MYYKQVMLYAVRTPCGEDVIEGEFVGVRTKSGNEYYGILYDVGSEELKVVVVTDSDKEVSIKYSDIESLSPESKDF below is the target, a DUF4926 domain-containing protein from Eubacteriales (possibly one domain of it), and the line after it is the starting binder, a nanobody.Starting nanobody: QVQLVESGGGSVQAGGSLRLSCAASGKTFNIAIMGWFRQAPGKEREGVAALITSSGRTYYADSVKGRFTVSLDNAKNTVYLQMNSLKPEDTALYYCAADDIERPYSGRLSRKNYWGQGTQVTVSA

Co-folded model of the target and the binder:
Amino acid sequence: MYYKQVMLYAVRTPCGEDVIEGEFVGVRTKSGNEYYGILYDVGSEELKVVVVTDSDKEVSIKYSDIESLSPESKDF
Amino acid sequence: QVQLVESGGGSVQAGGSLRLSCAASGKTFNIAIMGWFRQAPGKEREGVAALITSSGRTYYADSVKGRFTVSLDNAKNTVYLQMNSLKPEDTALYYCAADDIERPYSGRLSRKNYWGQGTQVTVSA
């Protein structure tokens, strides 16, 4: 029987929610942009989203520019 | 490796309808997003509609909302784009695209993007 420990990257929102890489998210920026897609690359100062309507590129969003980030279970 | 084959393009009068199909074959189990893009001559390629395969949730560009519908037939690994109330502005080469996003077992995602060869849609006034 082969179970293995894995380490997952996540972003913790100001409300205390942890959103794991691979989860579907909606992101609203302070500059007025809205992105909806898969949380791809959680870094120390920014994250990336694979945007569902523009999937040939990733959008990098700085944490300082995020107004809200919601997992798929919240309507976006 | 995933292969995407589009069909269903053609010419139609303004106000008409067309249904595009995109059949996916190969190792399709990690495809997370399937969608449609279009490119008109002299313009940048733009996203039209997309579907999240796990939930069936759909998203549309503002220019097509209420007129276009994207859907998935899981049994056939085929995504469709139903295009109603077509306008001359919808004239473009339409591409099917898929995002293969492997689930993390070791912490980081990997992503591979696949494209069809495109199918032409022409809407005359």
């Amino acid at each position: 029987m082969y179970y293995k420990q894995v380490m997952l990257y996540a972003v913790r929102t100001p409300c205390g929610e942890d959103v794991i890489e691979g989860e579907f998210v909606g992101v609203r920026t302070k500059s007025g942009n809205e992105y909806y897609g898969i949380l791809y690359d959680v870094g120390s100062e920014e994250l990336k989203v694979v945007v569902v309507t523009d999937s040939d590129k990733e959008v990098s969003i700085k944490y300082s520019d995020i107004e809200s980030l919601s997992p798929e279970s919240k309507d976006f | 490796q995933v292969q995407l084959v589009e069909s269903g393009g053609g010419s139609v009068q303004a106000g008409g309808s067309l249904r595009l199909s995109c059949a996916a074959s190969g190792k399709t189990f990690n495809i997370a997003i399937m969608g449609w893009f279009r490119q008109a001559p002299g313009k940048e390629r733009e996203g039209v509609a997309a579907l999240i395969t796990s939930s069936g949730r759909t998203y549309y560009a503002d220019s097509v909302k209420g007129r276009f519908t994207v859907s998935l037939d899981n049994a056939k690994n085929t995504v469709y784009l139903q295009m109603n109330s077509l306008k001359p502005e919808d004239t473009a080469l339409y591409y099917c695209a898929a995002d293969d996003i492997e689930r993390p077992y070791s912490g980081r995602l990997s992503r591979k993007n696949y494209w069809g060869q495109g199918t032409q849609v022409t809407v005359s006034a």

Residues are numbered sequentially along each chain, so the nanobody numbers won't match antibody schemes. A computational model predicts both the structures and the binding changes described here, and nothing has been measured. Whether any of these nanobodies really binds is unknown.

The site is a patch of strands and loops on the target. Its strands offer greasy and aromatic side chains, including Phe24, Tyr36, Ile38, Tyr40, Val50 and Val52. Around them sit charged residues: Lys4 on one side, and the acidic Glu21, Asp41, Asp54, Asp56, Glu58 and Glu72. The nanobody can reach this patch with three loops, CDR1, CDR2 and CDR3, and with parts of its framework. For the starting sequence, the model finds no placement on the target that it trusts, so the first baseline has no reliable contacts to describe.

## Mutant 1: Asp99Leu, Tyr105Asp and Arg108Lys

Relative to the baseline, this trio of CDR3 mutations is predicted to make the nanobody a better binder of the target. A trusted placement now appears. Leu99 rests against the target's Ser55. Asp105 forms a salt bridge with Lys4, and its backbone hydrogen-bonds to the backbone of Met7. Lys108 reaches Glu21 and Asp41, forming salt bridges with both, and its side chain hydrogen-bonds to the backbone of Val42. Opposite charges now face each other at both ends of the loop, which plausibly helps, though the three mutations can't be credited separately. All three carry forward.

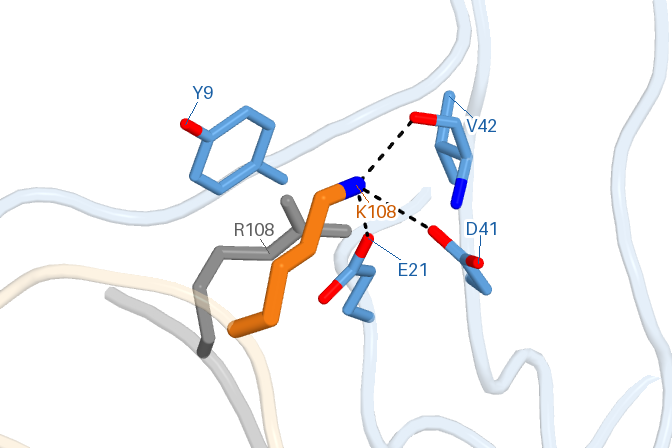
Arg108Lys near the target's Tyr9, Glu21, Asp41 and Val42, with the old side chain in gray, the new one in orange and target residues in blue. Throughout, dashed lines are the polar contacts of just the one model drawn; the text goes by what most predictions agree on, which may be fewer bonds.

## Mutant 2: Leu99Trp

For Leu99Trp, we'd expect binding to be weaker than the baseline's. In the baseline, Leu99 sits in CDR3 and makes one modest contact, with the target's Ser55. With tryptophan there, the model no longer finds a placement it trusts, so there are no new contacts to compare. The likeliest reason is size: the large indole ring may not fit where leucine does. The baseline keeps Leu99.

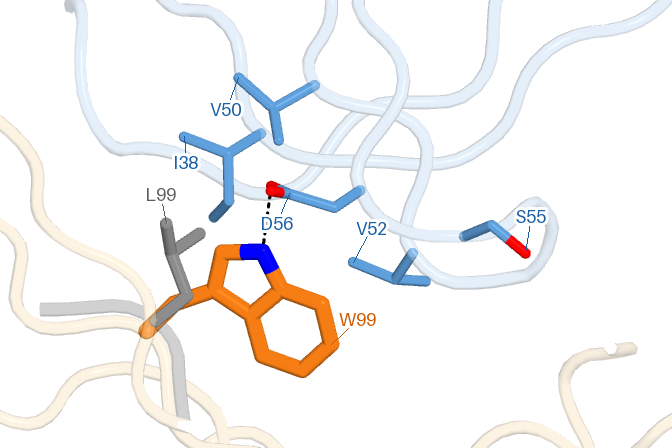
Leu99Trp, shown with the target's Ile38, Val50, Val52, Ser55 and Asp56.

## Mutant 3: Ile52Ser

The short version for Ile52Ser: likely better binding. Ile52, in CDR2, lies against the target's Phe24 and Val52. Serine keeps the Phe24 contact, gives up Val52 and gains a hydrogen bond to Glu72. Its neighbors Ser54 and Ser55 also pick up hydrogen bonds to Glu72, while Arg57 loses its salt bridge with that residue. In CDR1, Ala32 gains a contact with Ile38. A small polar side chain probably suits the edge of the patch, where grease gives way to an acidic residue. Ser52 joins the baseline.

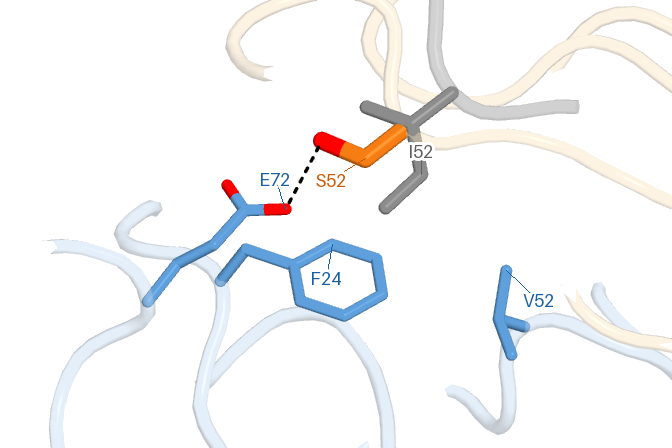
Ile52Ser beside the target's Phe24, Val52 and Glu72.

## Mutant 4: Arg57His

If Arg57His were made, binding to the target would probably be untouched. Arg57 is near the end of CDR2, where its long side chain lies along the target's Phe76. Histidine is shorter and makes only slight contact with Phe76 and Glu72. Since arginine has already lost its salt bridge with Glu72 in this baseline, there is probably little left here to lose. The baseline keeps Arg57.

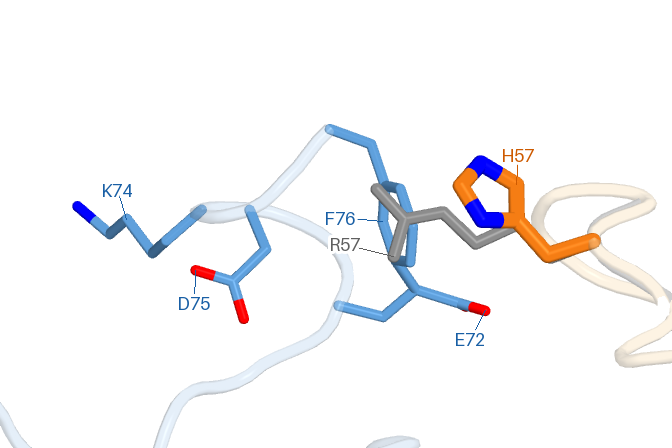
Arg57His, with the target's Glu72, Lys74, Asp75 and Phe76.

## Mutant 5: Ile101Leu

The model expects Ile101Leu to make the nanobody a better binder of the target than the baseline. Residue 101 is in CDR3, above the strands. Isoleucine touches the target's Ile38; leucine keeps that contact and adds Gly22. Nearby, the backbone of Leu109 gains a hydrogen bond to Glu21, while Leu99 lets go of the target's Ser55. The two side chains are equally greasy, so the gain probably comes from leucine's different shape. Leu101 is carried forward.

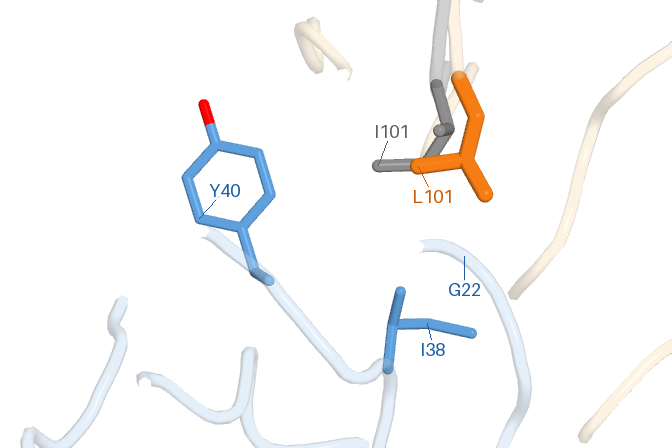
Ile101Leu over the target's Gly22, Ile38 and Tyr40.

## Mutant 6: Ser55Trp, Arg57Tyr and Ser106Gly

For this triple mutant, we'd expect binding to be much weaker than the baseline's. In CDR2, Ser55 hydrogen-bonds to the target's Glu72. Tryptophan still touches Glu72, and Ser73 too, but the hydrogen bond is gone. Tyr57 swaps Phe76 for Phe24, Tyr36 and Lys74. In CDR3, Gly106 has only slight contact with Met7, where Ser106 rests against it. Elsewhere, Ile33 and Tyr59 both lose Phe24, and Ala50 loses Val52. Two bulky rings in CDR2 may be displacing those contacts, but the mutations arrive together and none can be blamed alone. The baseline is unchanged.

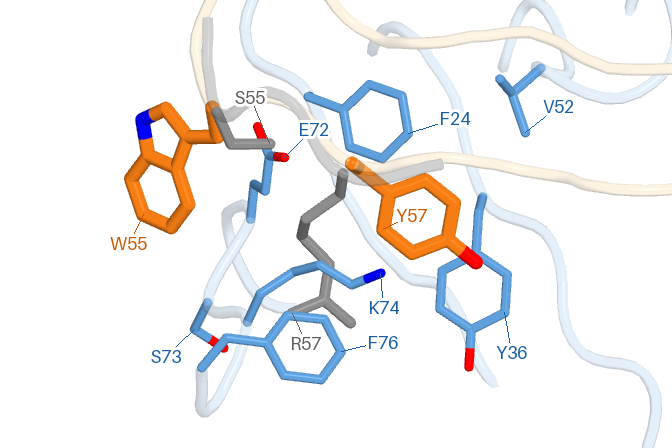
Ser55Trp and Arg57Tyr among the target's Phe24, Tyr36, Val52, Glu72, Ser73, Lys74 and Phe76.

## Mutant 7: Ser55Arg, Arg57His and Ser110Ala

The short version for this combination: likely worse binding. Arg55 lies against the target's Glu72 but doesn't keep serine's hydrogen bond. His57 also contacts Glu72, in place of arginine's contact with Phe76. In CDR3, residue 110 grazes Tyr40 as either serine or alanine. Losing the small hydrogen-bonding side chain at position 55 is a plausible cost, but this mutant can't isolate it. None of the three is kept.

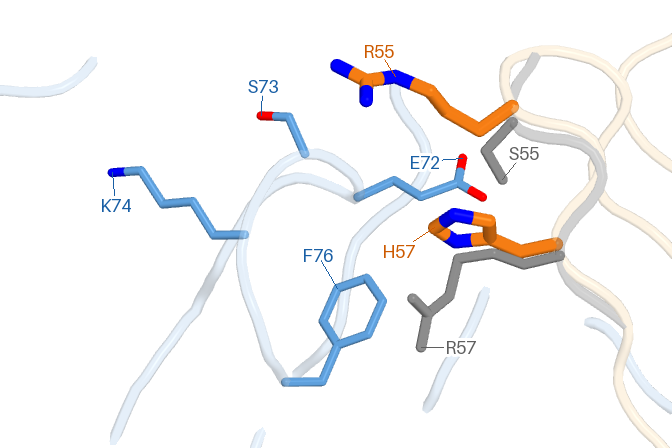
Ser55Arg and Arg57His near the target's Glu72, Ser73, Lys74 and Phe76.

## Mutant 8: Asp100His

If Asp100His were made, binding to the target would probably stay as it is. Asp100 belongs to CDR3 but has no lasting contact with the target, and neither does histidine. Even a change from a negative charge to an aromatic ring seems to matter little when the side chain isn't at the interface. The baseline keeps Asp100.

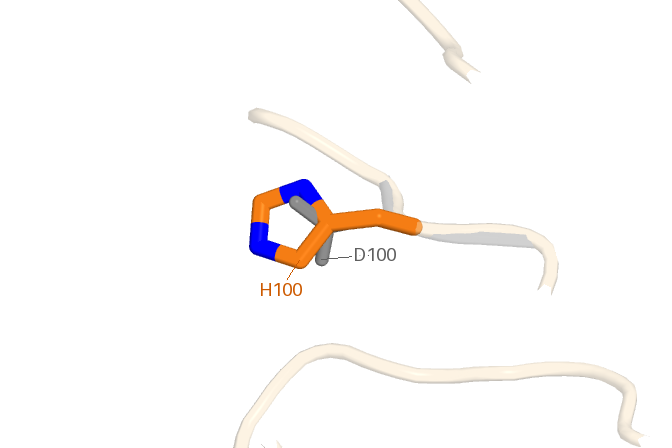
Asp100His in CDR3, with no target residue close enough to be drawn.

## Mutant 9: Ser52Lys, Tyr59Asp and Asp105Gln

Compared with the baseline, these three mutations together are predicted to make a much poorer binder of the target. Before the change, Ser52 contacts the target's Phe24 and hydrogen-bonds to Glu72. Tyr59, also in CDR2, lies across Phe24, Tyr36 and Val52. Asp105 holds its salt bridge with Lys4. Afterwards the model has no placement it trusts, so the new side chains have no reliable contacts. Putting a charge at position 59, against a greasy surface, and removing one opposite Lys4 both look unfavorable, but the trio doesn't separate them. The baseline stays.

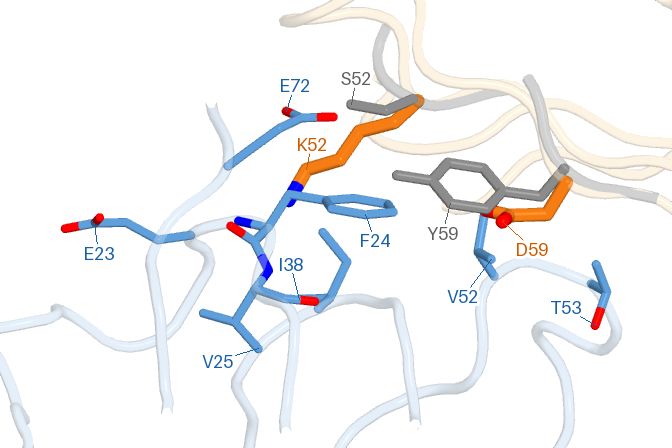
Ser52Lys and Tyr59Asp laid onto the earlier design's pose, with the target's Glu23, Phe24, Val25, Ile38, Val52, Thr53 and Glu72.

## Mutant 10: Tyr59Ala and Pro104Leu

For Tyr59Ala with Pro104Leu, we'd expect binding to be stronger than the baseline's. Tyr59 gives up Phe24 and Tyr36 when it becomes alanine, keeping only the target's Val52. Residue 104, in CDR3, has no steady contact before or after. Other parts of the nanobody shift: Phe37 reaches Asp56, Arg57 reaches Tyr36, and the backbone of Leu109 hydrogen-bonds to Tyr40. In exchange, Ser52 and Ser54 lose their hydrogen bonds to Glu72, and Ala32 loses Ile38. Trimming the tyrosine may give the interface room to settle differently, but the pair can't be split. Both mutations enter the baseline.

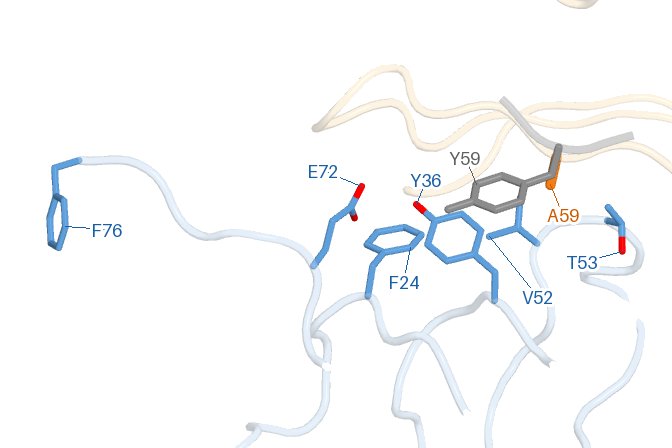
Tyr59Ala by the target's Phe24, Tyr36, Val52, Thr53, Glu72 and Phe76.

## Mutant 11: Arg111Tyr

The short version for Arg111Tyr: likely no change. Arg111, in CDR3, contacts the target's Tyr40 and Val50, forms a salt bridge with Glu58 and hydrogen-bonds to Tyr40 through its backbone. Tyrosine keeps the contacts with Tyr40 and Val50 and replaces the salt bridge with a hydrogen bond to Glu58, though the backbone bond goes. Leu99 and Asn113 also gain contact with the target's Ser55. Tyrosine can be both greasy and polar, which probably lets it stand in for arginine. The baseline keeps Arg111.

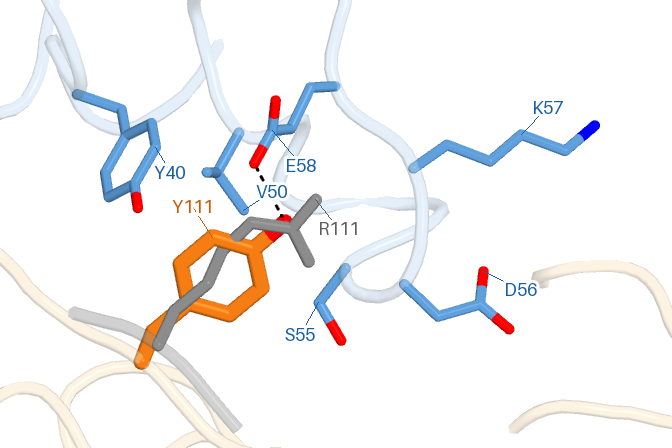
Arg111Tyr with the target's Tyr40, Val50, Ser55, Asp56, Lys57 and Glu58.

## Mutant 12: Ser55Arg

If Ser55Arg were made on its own, binding to the target would probably be badly compromised. Ser55 hydrogen-bonds to the target's Glu72; arginine only lies against it. Lys108 gains a hydrogen bond to the backbone of Val42, and Asn113 gains one to Asp56, but Ile33 loses the target's Ser55 and Phe37 loses Asp56. Opposite charge alone evidently isn't enough in the model, and arginine's size is a plausible problem. The contacts don't fully explain so large a drop. Ser55 stays in the baseline.

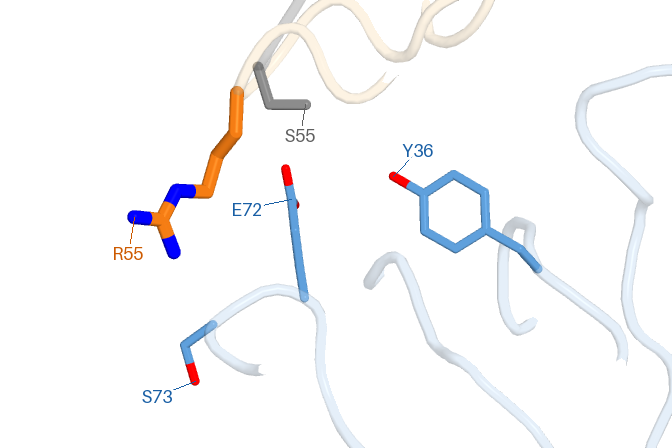
Ser55Arg beside the target's Tyr36, Glu72 and Ser73.

## Mutant 13: Phe29Ser, Ala32Pro and Asn113Thr

Taken together, these mutations are predicted to leave the nanobody an equivalent binder of the target. Residue 29, in CDR1, has no steady contact as either phenylalanine or serine. Pro32 makes firmer contact with the target's Phe24 and Ile38 than Ala32 does. In CDR3, Asn113 hydrogen-bonds to the target's Ser55, including its backbone; Thr113 hydrogen-bonds to Asp56 instead. Arg111 trades Val50 for more contact around Asp56 and Glu58. Threonine is also polar, so one hydrogen bond may make up for another. The baseline is unchanged.

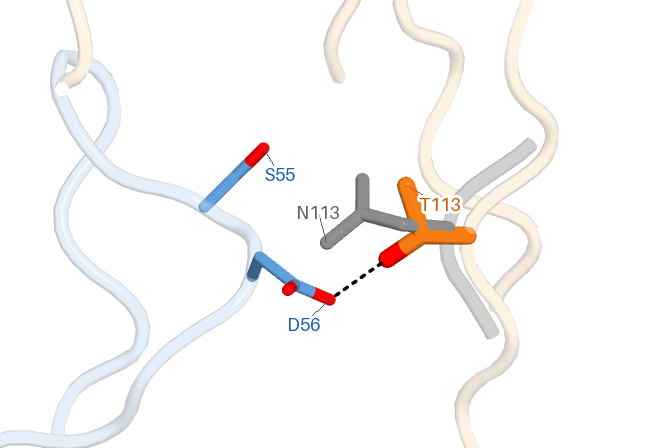
Asn113Thr near the target's Ser55 and Asp56.

## Mutant 14: Arg103Trp

For Arg103Trp, we'd expect binding to be far weaker than the baseline's. Arg103, in CDR3, rests against the target's Leu8, and its side chain hydrogen-bonds to the backbone of Glu21. Tryptophan keeps Leu8 and adds Gly22 but loses that hydrogen bond. The backbone of Leu109 also switches its hydrogen bond from Tyr40 to Glu21. The extra aromatic surface probably doesn't repay the lost polar contact. Arg103 remains.

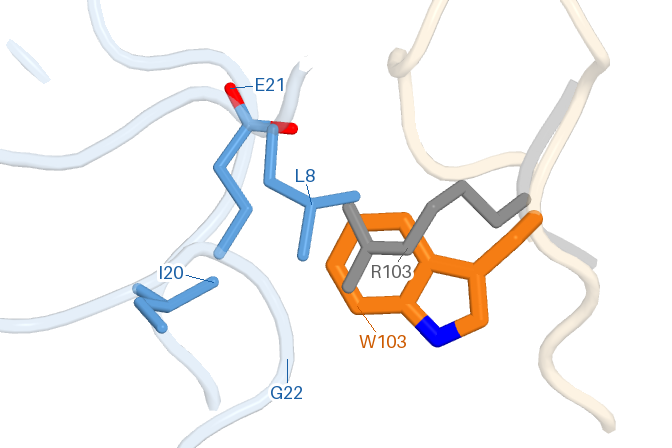
Arg103Trp around the target's Leu8, Ile20, Glu21 and Gly22.

## Mutant 15: Ser54Glu

The short version for Ser54Glu: likely no real change. Ser54, in CDR2, only grazes the target's Phe24. Glutamate is longer and makes fuller contact with that ring. A charged side chain probably gains little from a greasy neighbor, which would fit the flat result. The baseline keeps Ser54.

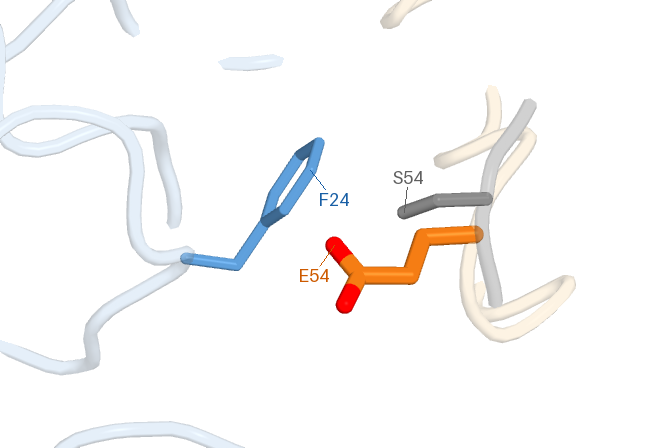
Ser54Glu against the target's Phe24.

## Mutant 16: Ile33Val

If Ile33Val were made, binding to the target would probably be severely compromised. Ile33, in CDR1, touches the target's Phe24, Ile38, Val52 and Ser55 at once. Valine keeps only Ile38, and Ala59 loses its contact with Val52 as well. Valine is just as greasy but slightly smaller, so it probably fills the space less well. Ile33 stays.

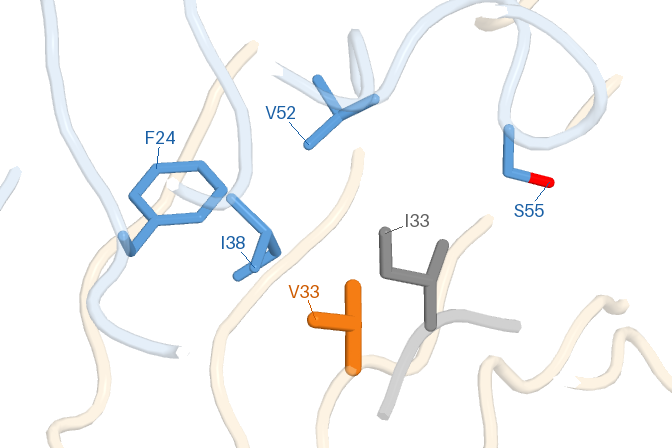
Ile33Val among the target's Phe24, Ile38, Val52 and Ser55.

## The overall best

The best design is the baseline left by Tyr59Ala and Pro104Leu. It also carries Asp99Leu, Tyr105Asp, Arg108Lys, Ile52Ser and Ile101Leu, and it is predicted to bind far better than the start.

Final nanobody: QVQLVESGGGSVQAGGSLRLSCAASGKTFNIAIMGWFRQAPGKEREGVAALSTSSGRTAYADSVKGRFTVSLDNAKNTVYLQMNSLKPEDTALYYCAALDLERLDSGKLSRKNYWGQGTQVTVSA

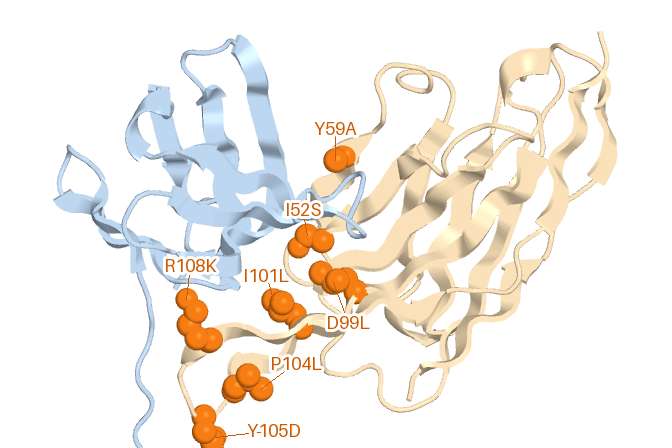
The whole final complex, with the target in pale blue, the nanobody in pale orange and the side chains that differ from the start as orange spheres.

## What this target wants from a binder

The predictions favor a snug, greasy center. Ile33 carries much of it, spanning Phe24, Ile38, Val52 and Ser55 on the target, and even valine looks too small. Leucine at 101 suits Ile38 and Tyr40 better than isoleucine does. Alanine at 59 is compatible with the best design, though it arrives with Pro104Leu.

Around that center, the target's charges call for matched partners. Lys108 faces Glu21 and Asp41, while Asp105 faces Lys4; both come from joint changes, so their separate worth is unproven. Arg103 should keep its hydrogen bond to the backbone of Glu21. At 111, arginine or tyrosine can serve Tyr40, Val50 and Glu58.

Near Glu72, small and polar looks best. Ser55 keeps a hydrogen bond there, and arginine in its place is predicted to hurt badly even alone. Ser52 is favored over isoleucine, though its own bond to Glu72 is absent from the final design.

What to avoid is bulk where space seems tight, as with tryptophan at 99 or 103. A charge at 59 is also suspect, though it was only tried alongside other changes. Positions 54 and 100 tolerate the single swaps tried, so they offer freedom but little expected gain.